User: What is the target, and where does the binder sit on it?

Reply: The target is ribosome-binding factor A from Chloroflexota, a protein that helps the small ribosomal subunit mature. The site spans two helices, neighbouring strands and the loops beside them. All structures and binding changes here are a computational model's predictions, not observations.

User: Here is the target sequence: MSRRADRINGLLREEISLLLSREIKDPRLDGLISITRVDTSSDLRNARVFLSVMGDQASKDSALEGIQSAASFLRRSLRDRLKLRYVPFLKFAIDESIEDADTLLRLMDQIQDRPSTPDHPPEAPAYNGPLSFSHGS

The starting design is a 64-residue minibinder with two helices: SQEELELLMSLYSMAYGLKERFKELRDNSPKGSPHWKMFRRKINMLEDRMAKTFKMIEEILAAQ

Folding the sequences together gives this model.
């Protein structure tokens, strides 16, 4: 990845974060969101902006609606602050890494914290019904 | 068993990657903020499971 692309991504992430905290007073964006990553396309026409949103799916949907409604303001403010000739269109998405970690943690707990009894394997196929395993200690 | 060892090593590797990502996210969050605290909690949980996984790997290798 080029150093120019890395600098643009970092700069956009930082400036969008500042604008959200200081300039936007939408209750859907009440400070429970964080900009985690920006991926700008190689032609600099589009930037994917990833959000971490604390809350349930409704909170994530609400935050997306709020930040999307602010997209034009964000683009204009970024142009003014960064003195760019143009700013890529901003596309917003939820950062799924938190859910990925929770899934992994549950899997590791199933393997590590379950009792050391051989009642059944940790596998979960649809037909993994009751097998005649010994319930040894 | 070799299959159990490969699974544990894969889980360790995935947890390491997520832990390093969350360290970056934590460092990019205002200290003490709700997001900072959440990422720190996830890092601690991942480190705990990684330690348990590493011990299980050691036990399998020692049994060989």
């Amino acid at each position: 990845m080029s150093r120019r692309a890395d600098r643009i991504n970092g700069l956009l992430r930082e400036e969008i974060s500042l604008l959200l905290s200081r300039e936007i007073k939408d209750p859907r964006l009440d400070g429970l969101i964080s900009i985690t990553r920006v991926d700008t396309s190689s032609d600099l026409r589009n930037a994917r902006v990833f959000l971490s949103v604390m809350g349930d799916q409704a909170s994530k949907d609400s935050a997306l609606e709020g930040i999307q409604s602010a997209a034009s303001f964000l683009r204009r403010s970024l142009r003014d602050r960064l003195k760019l000739r143009y700013v890529p269109f901003l596309k917003f998405a939820i950062d799924e890494s938190i859910e990925d970690a929770d899934t992994l943690l549950r899997l590791m707990d199933q393997i590590q914290d379950r009792p050391s009894t051989p009642d059944h394997p940790p596998e979960a196929p649809a037909y993994n019904g009751p097998l005649s395993f010994s319930h040894g200690s | 068993s070799q299959e159990e060892l490969e699974l544990l090593m894969s889980l360790y590797s995935m947890a390491y990657g997520l832990k390093e990502r969350f360290k970056e996210l934590r460092d990019n969050s205002p200290k003490g903020s709700p997001h900072w605290k959440m990422f720190r909690r996830k890092i601690n949980m991942l480190e705990d499971r990684m330690a348990k996984t590493f011990k299980m790997i050691e036990e399998i290798l020692a049994a060989q």

Binder Met56, in the second helix, rests against target Gln112. What happens to predicted affinity when M56F is introduced?

Reply: It holds steady, so the parent sequence, meaning the best design so far, stays. The binder shifts, and the phenylalanine leans on target Ile111 instead. Trading one contact for another at the edge of the site seems to gain nothing.

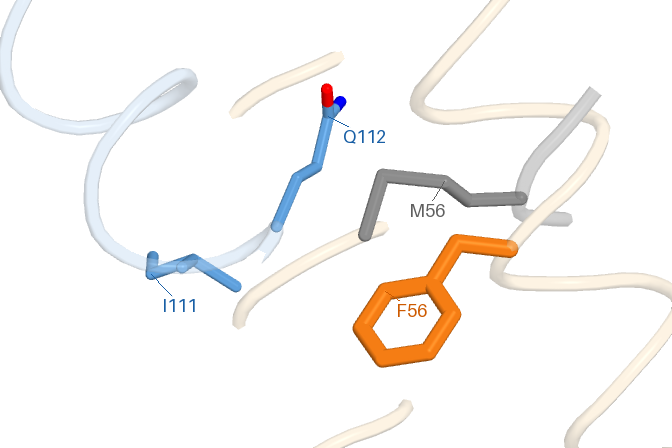
M56F beside target Ile111 and Gln112, with the old side chain gray, the new one orange and target residues blue. Throughout, dashed lines are the polar contacts of just the one model drawn; only those that persist from model to model count as bonds in the text.

User: Binder His35 nestles among target Leu32, Ile33, Ser34, Ser52 and Met54, hydrogen bonding to Ser52, including its backbone. Is H35T a predicted upgrade?

Reply: No, it's a large downgrade, and it is dropped. Threonine keeps only target Ser34, although binder Leu18 picks up target Ser97. The short, branched side chain probably cannot fill the space or reach the hydrogen-bond partners of the histidine ring.

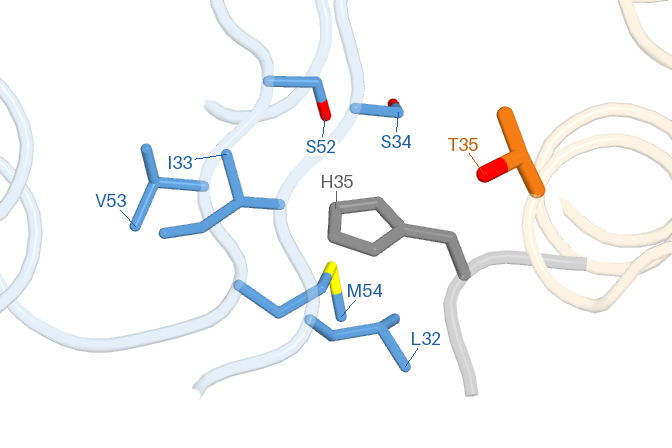
H35T with target Leu32, Ile33, Ser34, Ser52 and Met54.

User: Binder Ala15 touches target Met108, binder Phe22 lies against target Ser97, Ile98 and Ala101, and binder Ser29 grazes target Ser34. Is the mutant with A15V, F22Y and S29T predicted to be the better binder?

Reply: No, it is predicted to be far worse and is discarded. The model cannot place it reliably on the target, so there are no new contacts to interpret, and this mutant cannot tell us which substitution is responsible.

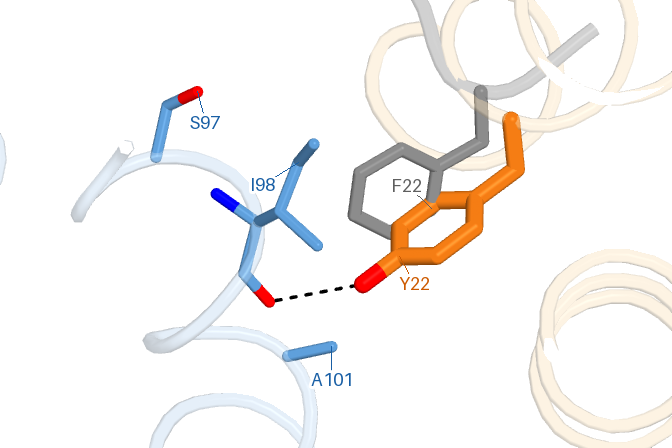
F22Y with target Ser97, Ile98 and Ala101.

User: How does F22Y alone, at that same patch, change predicted affinity?

Reply: It probably lowers it, so Phe22 stays. Tyrosine still touches target Ile98 and Ala101 and hydrogen bonds to the Ile98 backbone. Binder Leu25 gains contact with Ile98, but binder Met38 and Phe39 both lose it. Accommodating the hydroxyl may disturb a hydrophobic cluster worth more than the new bond. The drop is smaller than in the triple mutant, suggesting that A15V or S29T adds to the cost there.

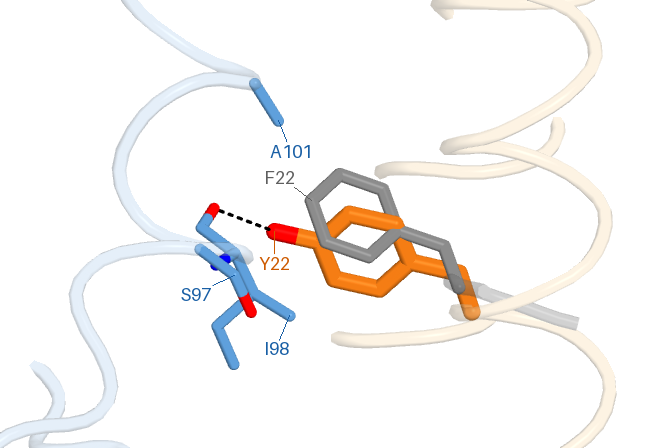
F22Y as a single substitution, with target Ser97, Ile98 and Ala101.

User: Binder Leu18 touches target Ala101, and binder Phe39 touches target Ile98. Binder Arg21 forms a salt bridge with target Asp95 but sits near the like charge of target Arg37. Is the interaction likely to be reinforced by L18F, R21F and F39E?

Reply: No, it is predicted to be badly undermined, and none is kept. No dependable bound arrangement emerges. Removing a salt bridge and putting a charge against hydrophobic Ile98 are both plausible costs, but they cannot be separated here.

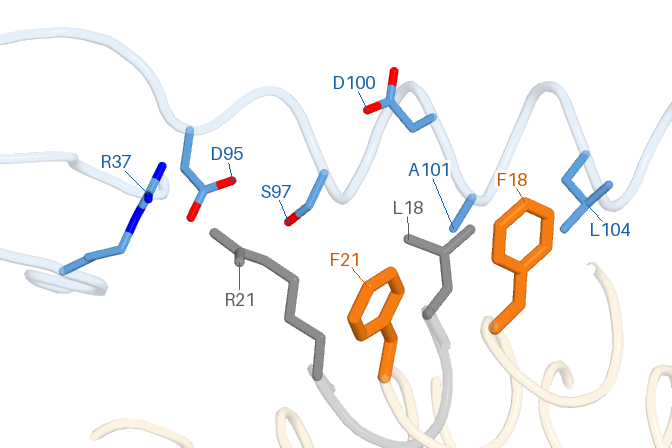
R21F and L18F laid onto the earlier design's pose, with target Arg37, Asp95, Ser97, Asp100, Ala101 and Leu104.

User: Binder Asn28, at the end of the first helix, touches target Arg13. What happens to predicted affinity with N28F?

Reply: It rises, and this mutant becomes the parent sequence. The binder repositions, the ring spreads across target Arg13, Glu14 and Ser17, and binder Glu24 gains a salt bridge to Arg13. Long charged side chains have nonpolar stems, which probably give the ring a surface to lie on.

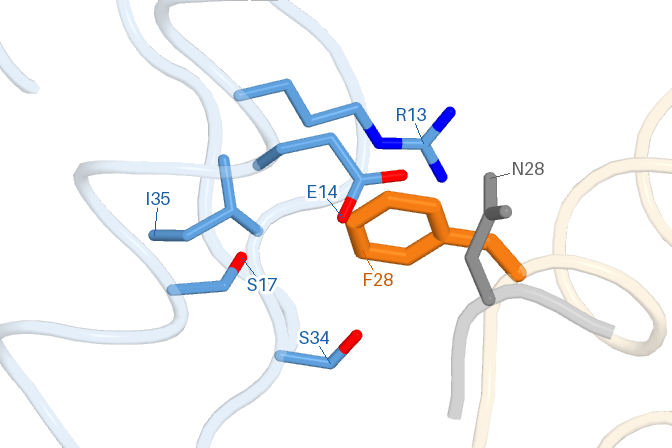
N28F with target Arg13, Glu14, Ser17, Ser34 and Ile35.

User: Binder Glu59 has no persistent contact with the target. Is E59D a predicted upgrade?

Reply: No, it's a sideways move and is not adopted. Aspartate also stays clear of the target, although binder Met56 now touches target Ile111. Keeping the same charge outside the interface would be expected to matter little.

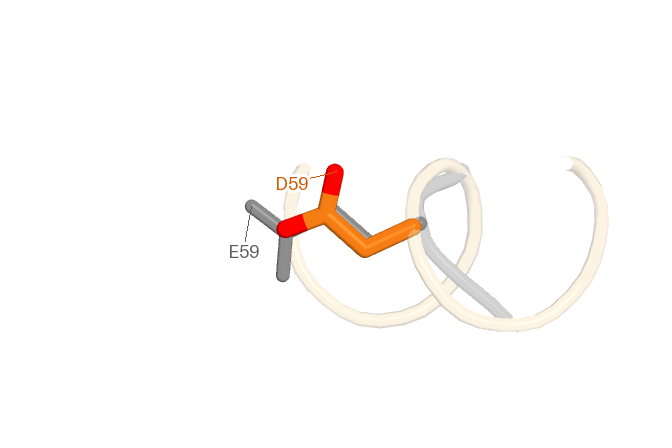
E59D, with the old binder laid onto the new pose and no target residue close enough to draw.

User: Binder Leu25 touches target Thr36, binder Phe28 covers target Arg13, Glu14 and Ser17, and binder Phe39 touches target Ile98. Is the mutant with L25N, F28N and F39Y predicted to be the better binder?

Reply: Yes, predicted better, and it becomes the parent sequence. Asn25 keeps target Thr36, Tyr39 keeps target Ile98, and binder Lys42 now reaches Ile98 too. Asn28 retreats to target Arg13 alone, and the salt bridge from binder Glu24 disappears. Since F28N undoes an earlier gain, the benefit probably comes from L25N, F39Y or both, though the contacts do not show which.

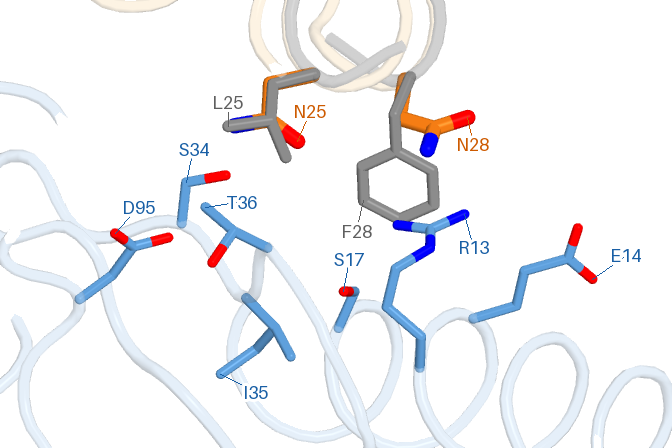
F28N and L25N with target Arg13, Glu14, Ser17, Ser34, Ile35, Thr36 and Asp95.

User: Binder Met56 lies against target Gln112 in this parent sequence. How does M56Q change predicted affinity?

Reply: It probably leaves it unchanged, so Met56 stays. Glutamine only brushes target Ile111 and Gln112, while binder Tyr39 shows a hydrogen bond to target Ser52. With aromatic and polar replacements both neutral, position 56 appears to contribute little.

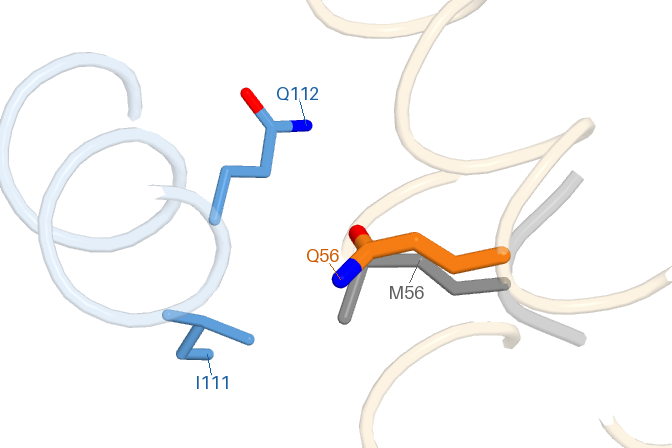
M56Q with target Ile111 and Gln112.

User: Binder Asn28 again touches only target Arg13. Is the interaction likely to be reinforced by N28F, now alongside Asn25 and Tyr39?

Reply: Yes, it is predicted to be reinforced, and this is the new parent sequence. The ring again covers target Arg13, Glu14 and Ser17. Binder Glu24 regains its salt bridge to Arg13, and binder Asn25 now hydrogen bonds to that arginine too. The ring may help hold Arg13 where these polar partners can reach it.

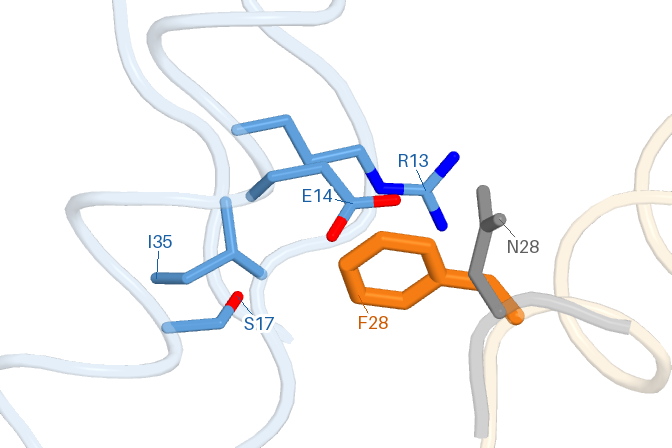
N28F with target Arg13, Glu14, Ser17 and Ile35.

User: Binder Leu18 touches target Ala101. What happens to predicted affinity with L18Y?

Reply: It holds steady, and the leucine stays. Tyrosine extends over target Ser97, Asp100, Ala101 and Leu104. There seems to be room for a ring, but covering this partly polar surface may cost as much in displaced water as it earns in packing.

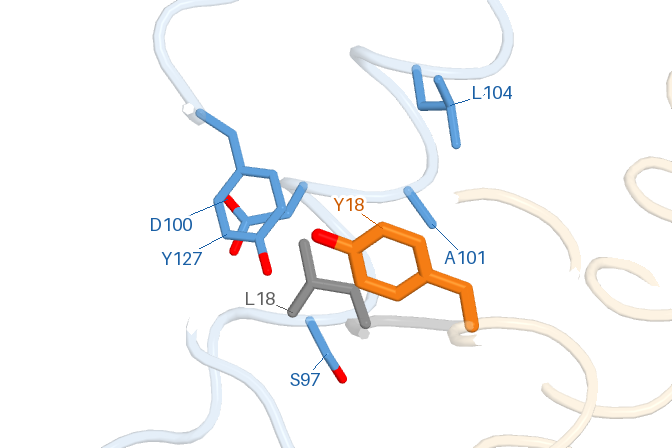
L18Y with target Ser97, Asp100, Ala101, Leu104 and Tyr127.

User: Binder Ser29, in the loop between the helices, makes only glancing contact with target Ser34. Is S29P a predicted upgrade?

Reply: No, it's a sideways move and is not kept. Proline meets target Ser34 just as lightly. The loop apparently accepts a more rigid residue without presenting anything new to the target.

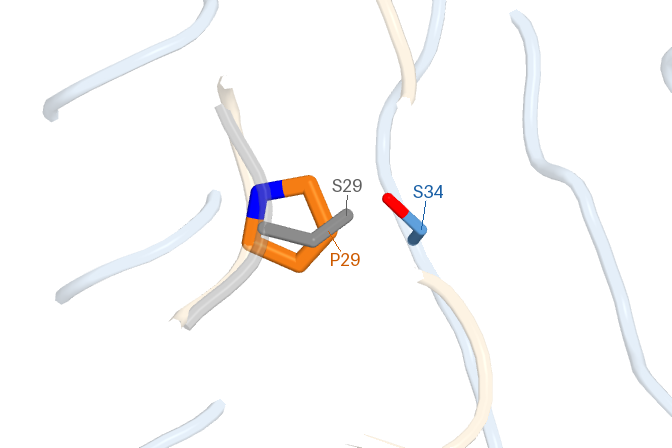
S29P beside target Ser34.

User: Binder Leu46 sits against target Leu105. Is the L46Y mutant predicted to be the better binder?

Reply: No, it is predicted to be far worse, so Leu46 stays. Tyrosine touches target Ala101, Leu104, Leu105 and Met108 and hydrogen bonds to the Ala101 backbone, while binder Lys42 loses target Ile98. A bulky ring with a polar tip probably strains the hydrophobic middle of the interface. As with F22Y, a new hydrogen bond does not ensure better predicted binding.

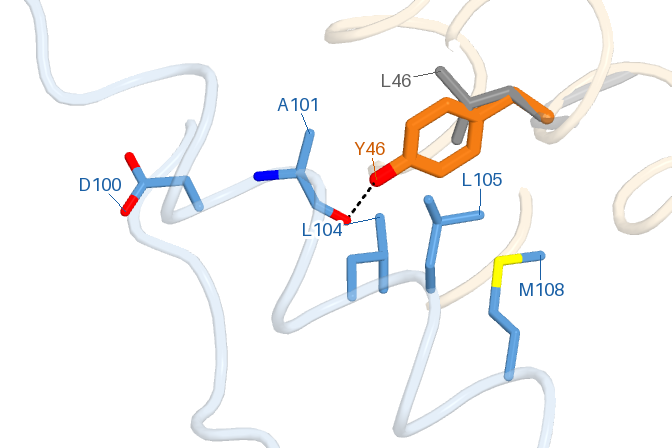
L46Y, with the old binder laid onto the new pose, beside target Asp100, Ala101, Leu104, Leu105 and Met108.

User: In this parent sequence, binder Arg21 is still near target Arg37 but lacks its starting salt bridge. How does R21K change predicted affinity?

Reply: It probably leaves it unchanged, and Arg21 stays. Lysine avoids the close approach to target Arg37, pairs with target Asp95 and touches target Ser97. That looks favorable, so the contacts do not explain the tie, although exposed salt bridges are often worth little.

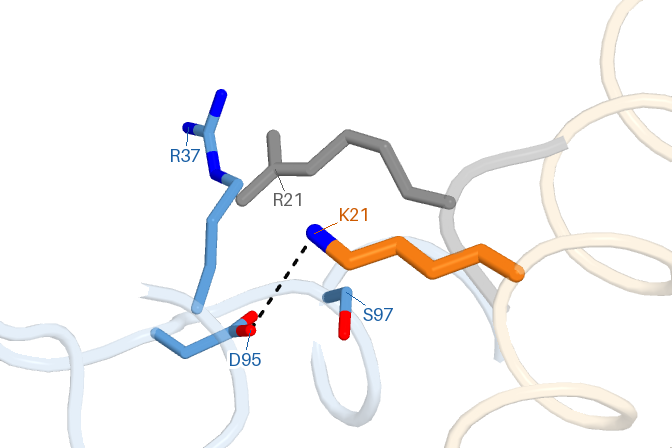
R21K with target Arg37, Asp95 and Ser97.

User: Binder Leu11 touches target Leu107 and Met108, and binder Leu18 touches target Ala101. Binder Arg49 lies along target Leu105 and Met108 and forms a salt bridge with target Asp109. Is the interaction likely to be reinforced by L11T, L18F and R49K?

Reply: No, it is predicted to be left as is, and the parent sequence stays. Thr11 touches target Leu104 and Leu107, and Phe18 covers the same patch as Tyr18. Lys49 preserves the arginine's contacts and adds a backbone hydrogen bond to target Gln112. Each substitution may be neutral, or gains and losses may cancel.

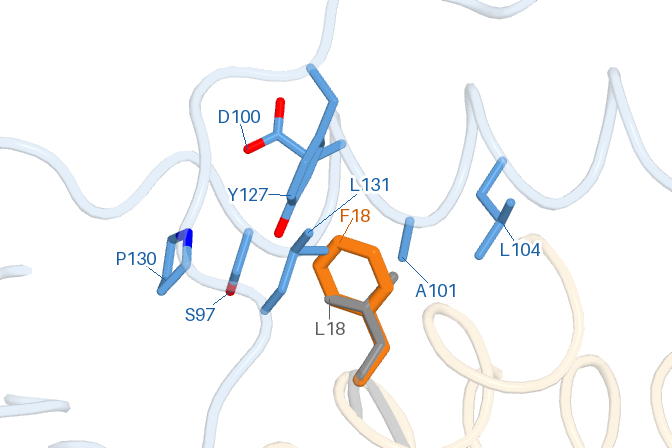
L18F, with the old binder laid onto the new pose, beside target Ser97, Asp100, Ala101, Leu104, Tyr127, Pro130 and Leu131.

User: Binder Lys52 rests against target Gln112. What happens to predicted affinity with K52R?

Reply: It holds steady, so Lys52 stays. Arginine makes the same contact, and one long, positive side chain probably serves as well as another at this edge.

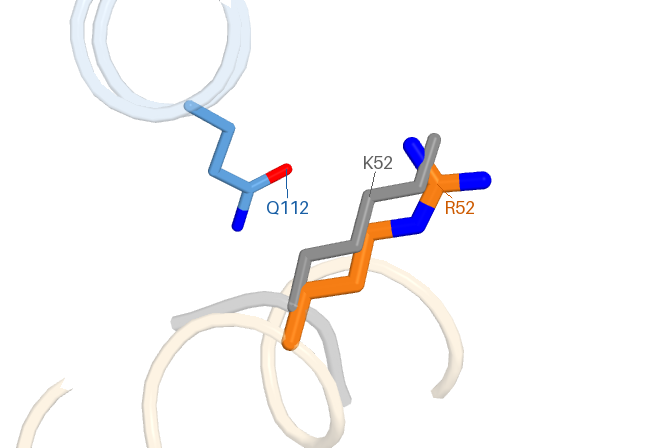
K52R beside target Gln112.

User: Binder His35 still sits among target Leu32, Ile33, Ser34, Ser52 and Met54, with its hydrogen bonds to Ser52. Is H35T a predicted upgrade over the current parent sequence?

Reply: No, it's a downgrade, and the histidine stays. Threonine only skims target Leu32 and Ser34, and binder Pro34 loses target Met54. The penalty is smaller than before, perhaps because the contacts around target Arg13 now help hold this end of the binder.

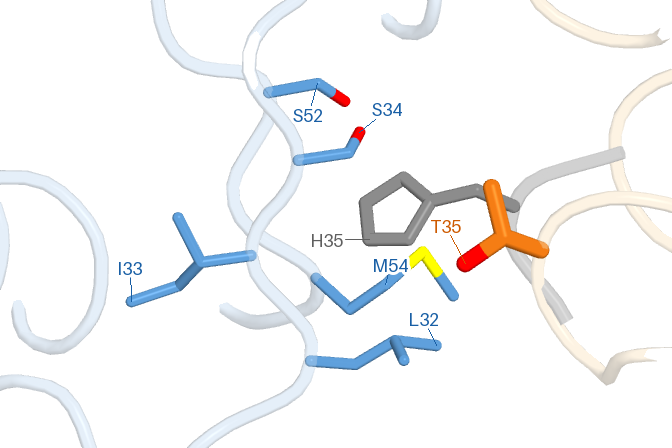
H35T with target Leu32, Ile33, Ser34, Ser52 and Met54.

User: Binder Phe28 covers target Arg13, Glu14 and Ser17. Binder Met38 and Lys42 both touch target Ile98, and Lys42 pairs with target Asp102. Is the mutant with F28W, M38E and K42I predicted to be the better binder?

Reply: No, predicted worse, and it is not adopted. Trp28 keeps target Arg13 and Glu14 but misses Ser17. Glu38 hardly reaches target Met54 and Ile98, while Ile42 keeps Ile98 but cannot form the salt bridge. Binder Leu11 does gain target Ile111. The ring's fit, the charge beside a hydrophobic patch and the lost ion pair could each contribute.

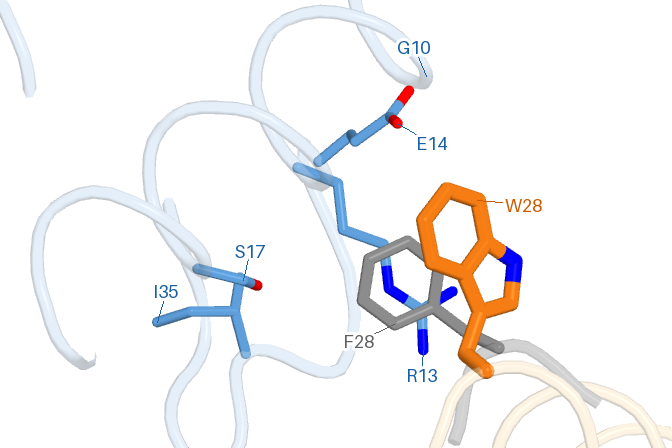
F28W with target Gly10, Arg13, Glu14, Ser17 and Ile35.

User: Which design comes out best overall?

Reply: The one carrying L25N, N28F and F39Y, which is predicted to bind far better than the start, with a confidently modelled interface. Its sequence is: SQEELELLMSLYSMAYGLKERFKENRDFSPKGSPHWKMYRRKINMLEDRMAKTFKMIEEILAAQ

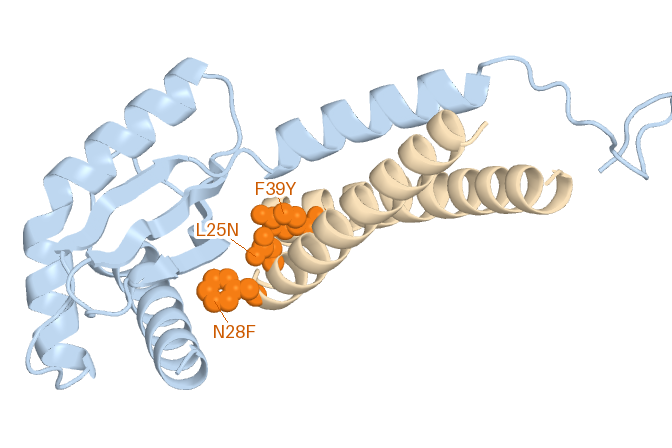
The whole final complex, with the target pale blue, the binder pale orange and side chains that differ from the start as orange spheres.

User: What does this target want from a binder?

Reply: The predictions favor a hydrophobic face along the target helix running from Ser97 to Gln112. Binder Phe22, Met38 and Tyr39 gather around target Ile98, and binder Leu46 meets target Leu105, with binder Leu7, Leu11, Met14, Ala15 and Met45 extending that face. Positive side chains at binder positions 42 and 49 pair with target Asp102 and Asp109.

Near the binder's loop, the predictions favor His35 for its fit and hydrogen bonds to target Ser52, and Phe28 across target Arg13, supported by binder Glu24 and Asn25. Asn25 and Tyr39 are favored as a pair, with their separate contributions unknown. Binder positions 18, 21, 29, 52, 56 and 59 tolerate the single substitutions tried without predicted gain.

The predictions argue against shortening binder His35 to threonine or placing tyrosine at binder position 22 or 46. Less certainly, since the evidence comes from combined substitutions, they also argue against acidic side chains beside target Ile98.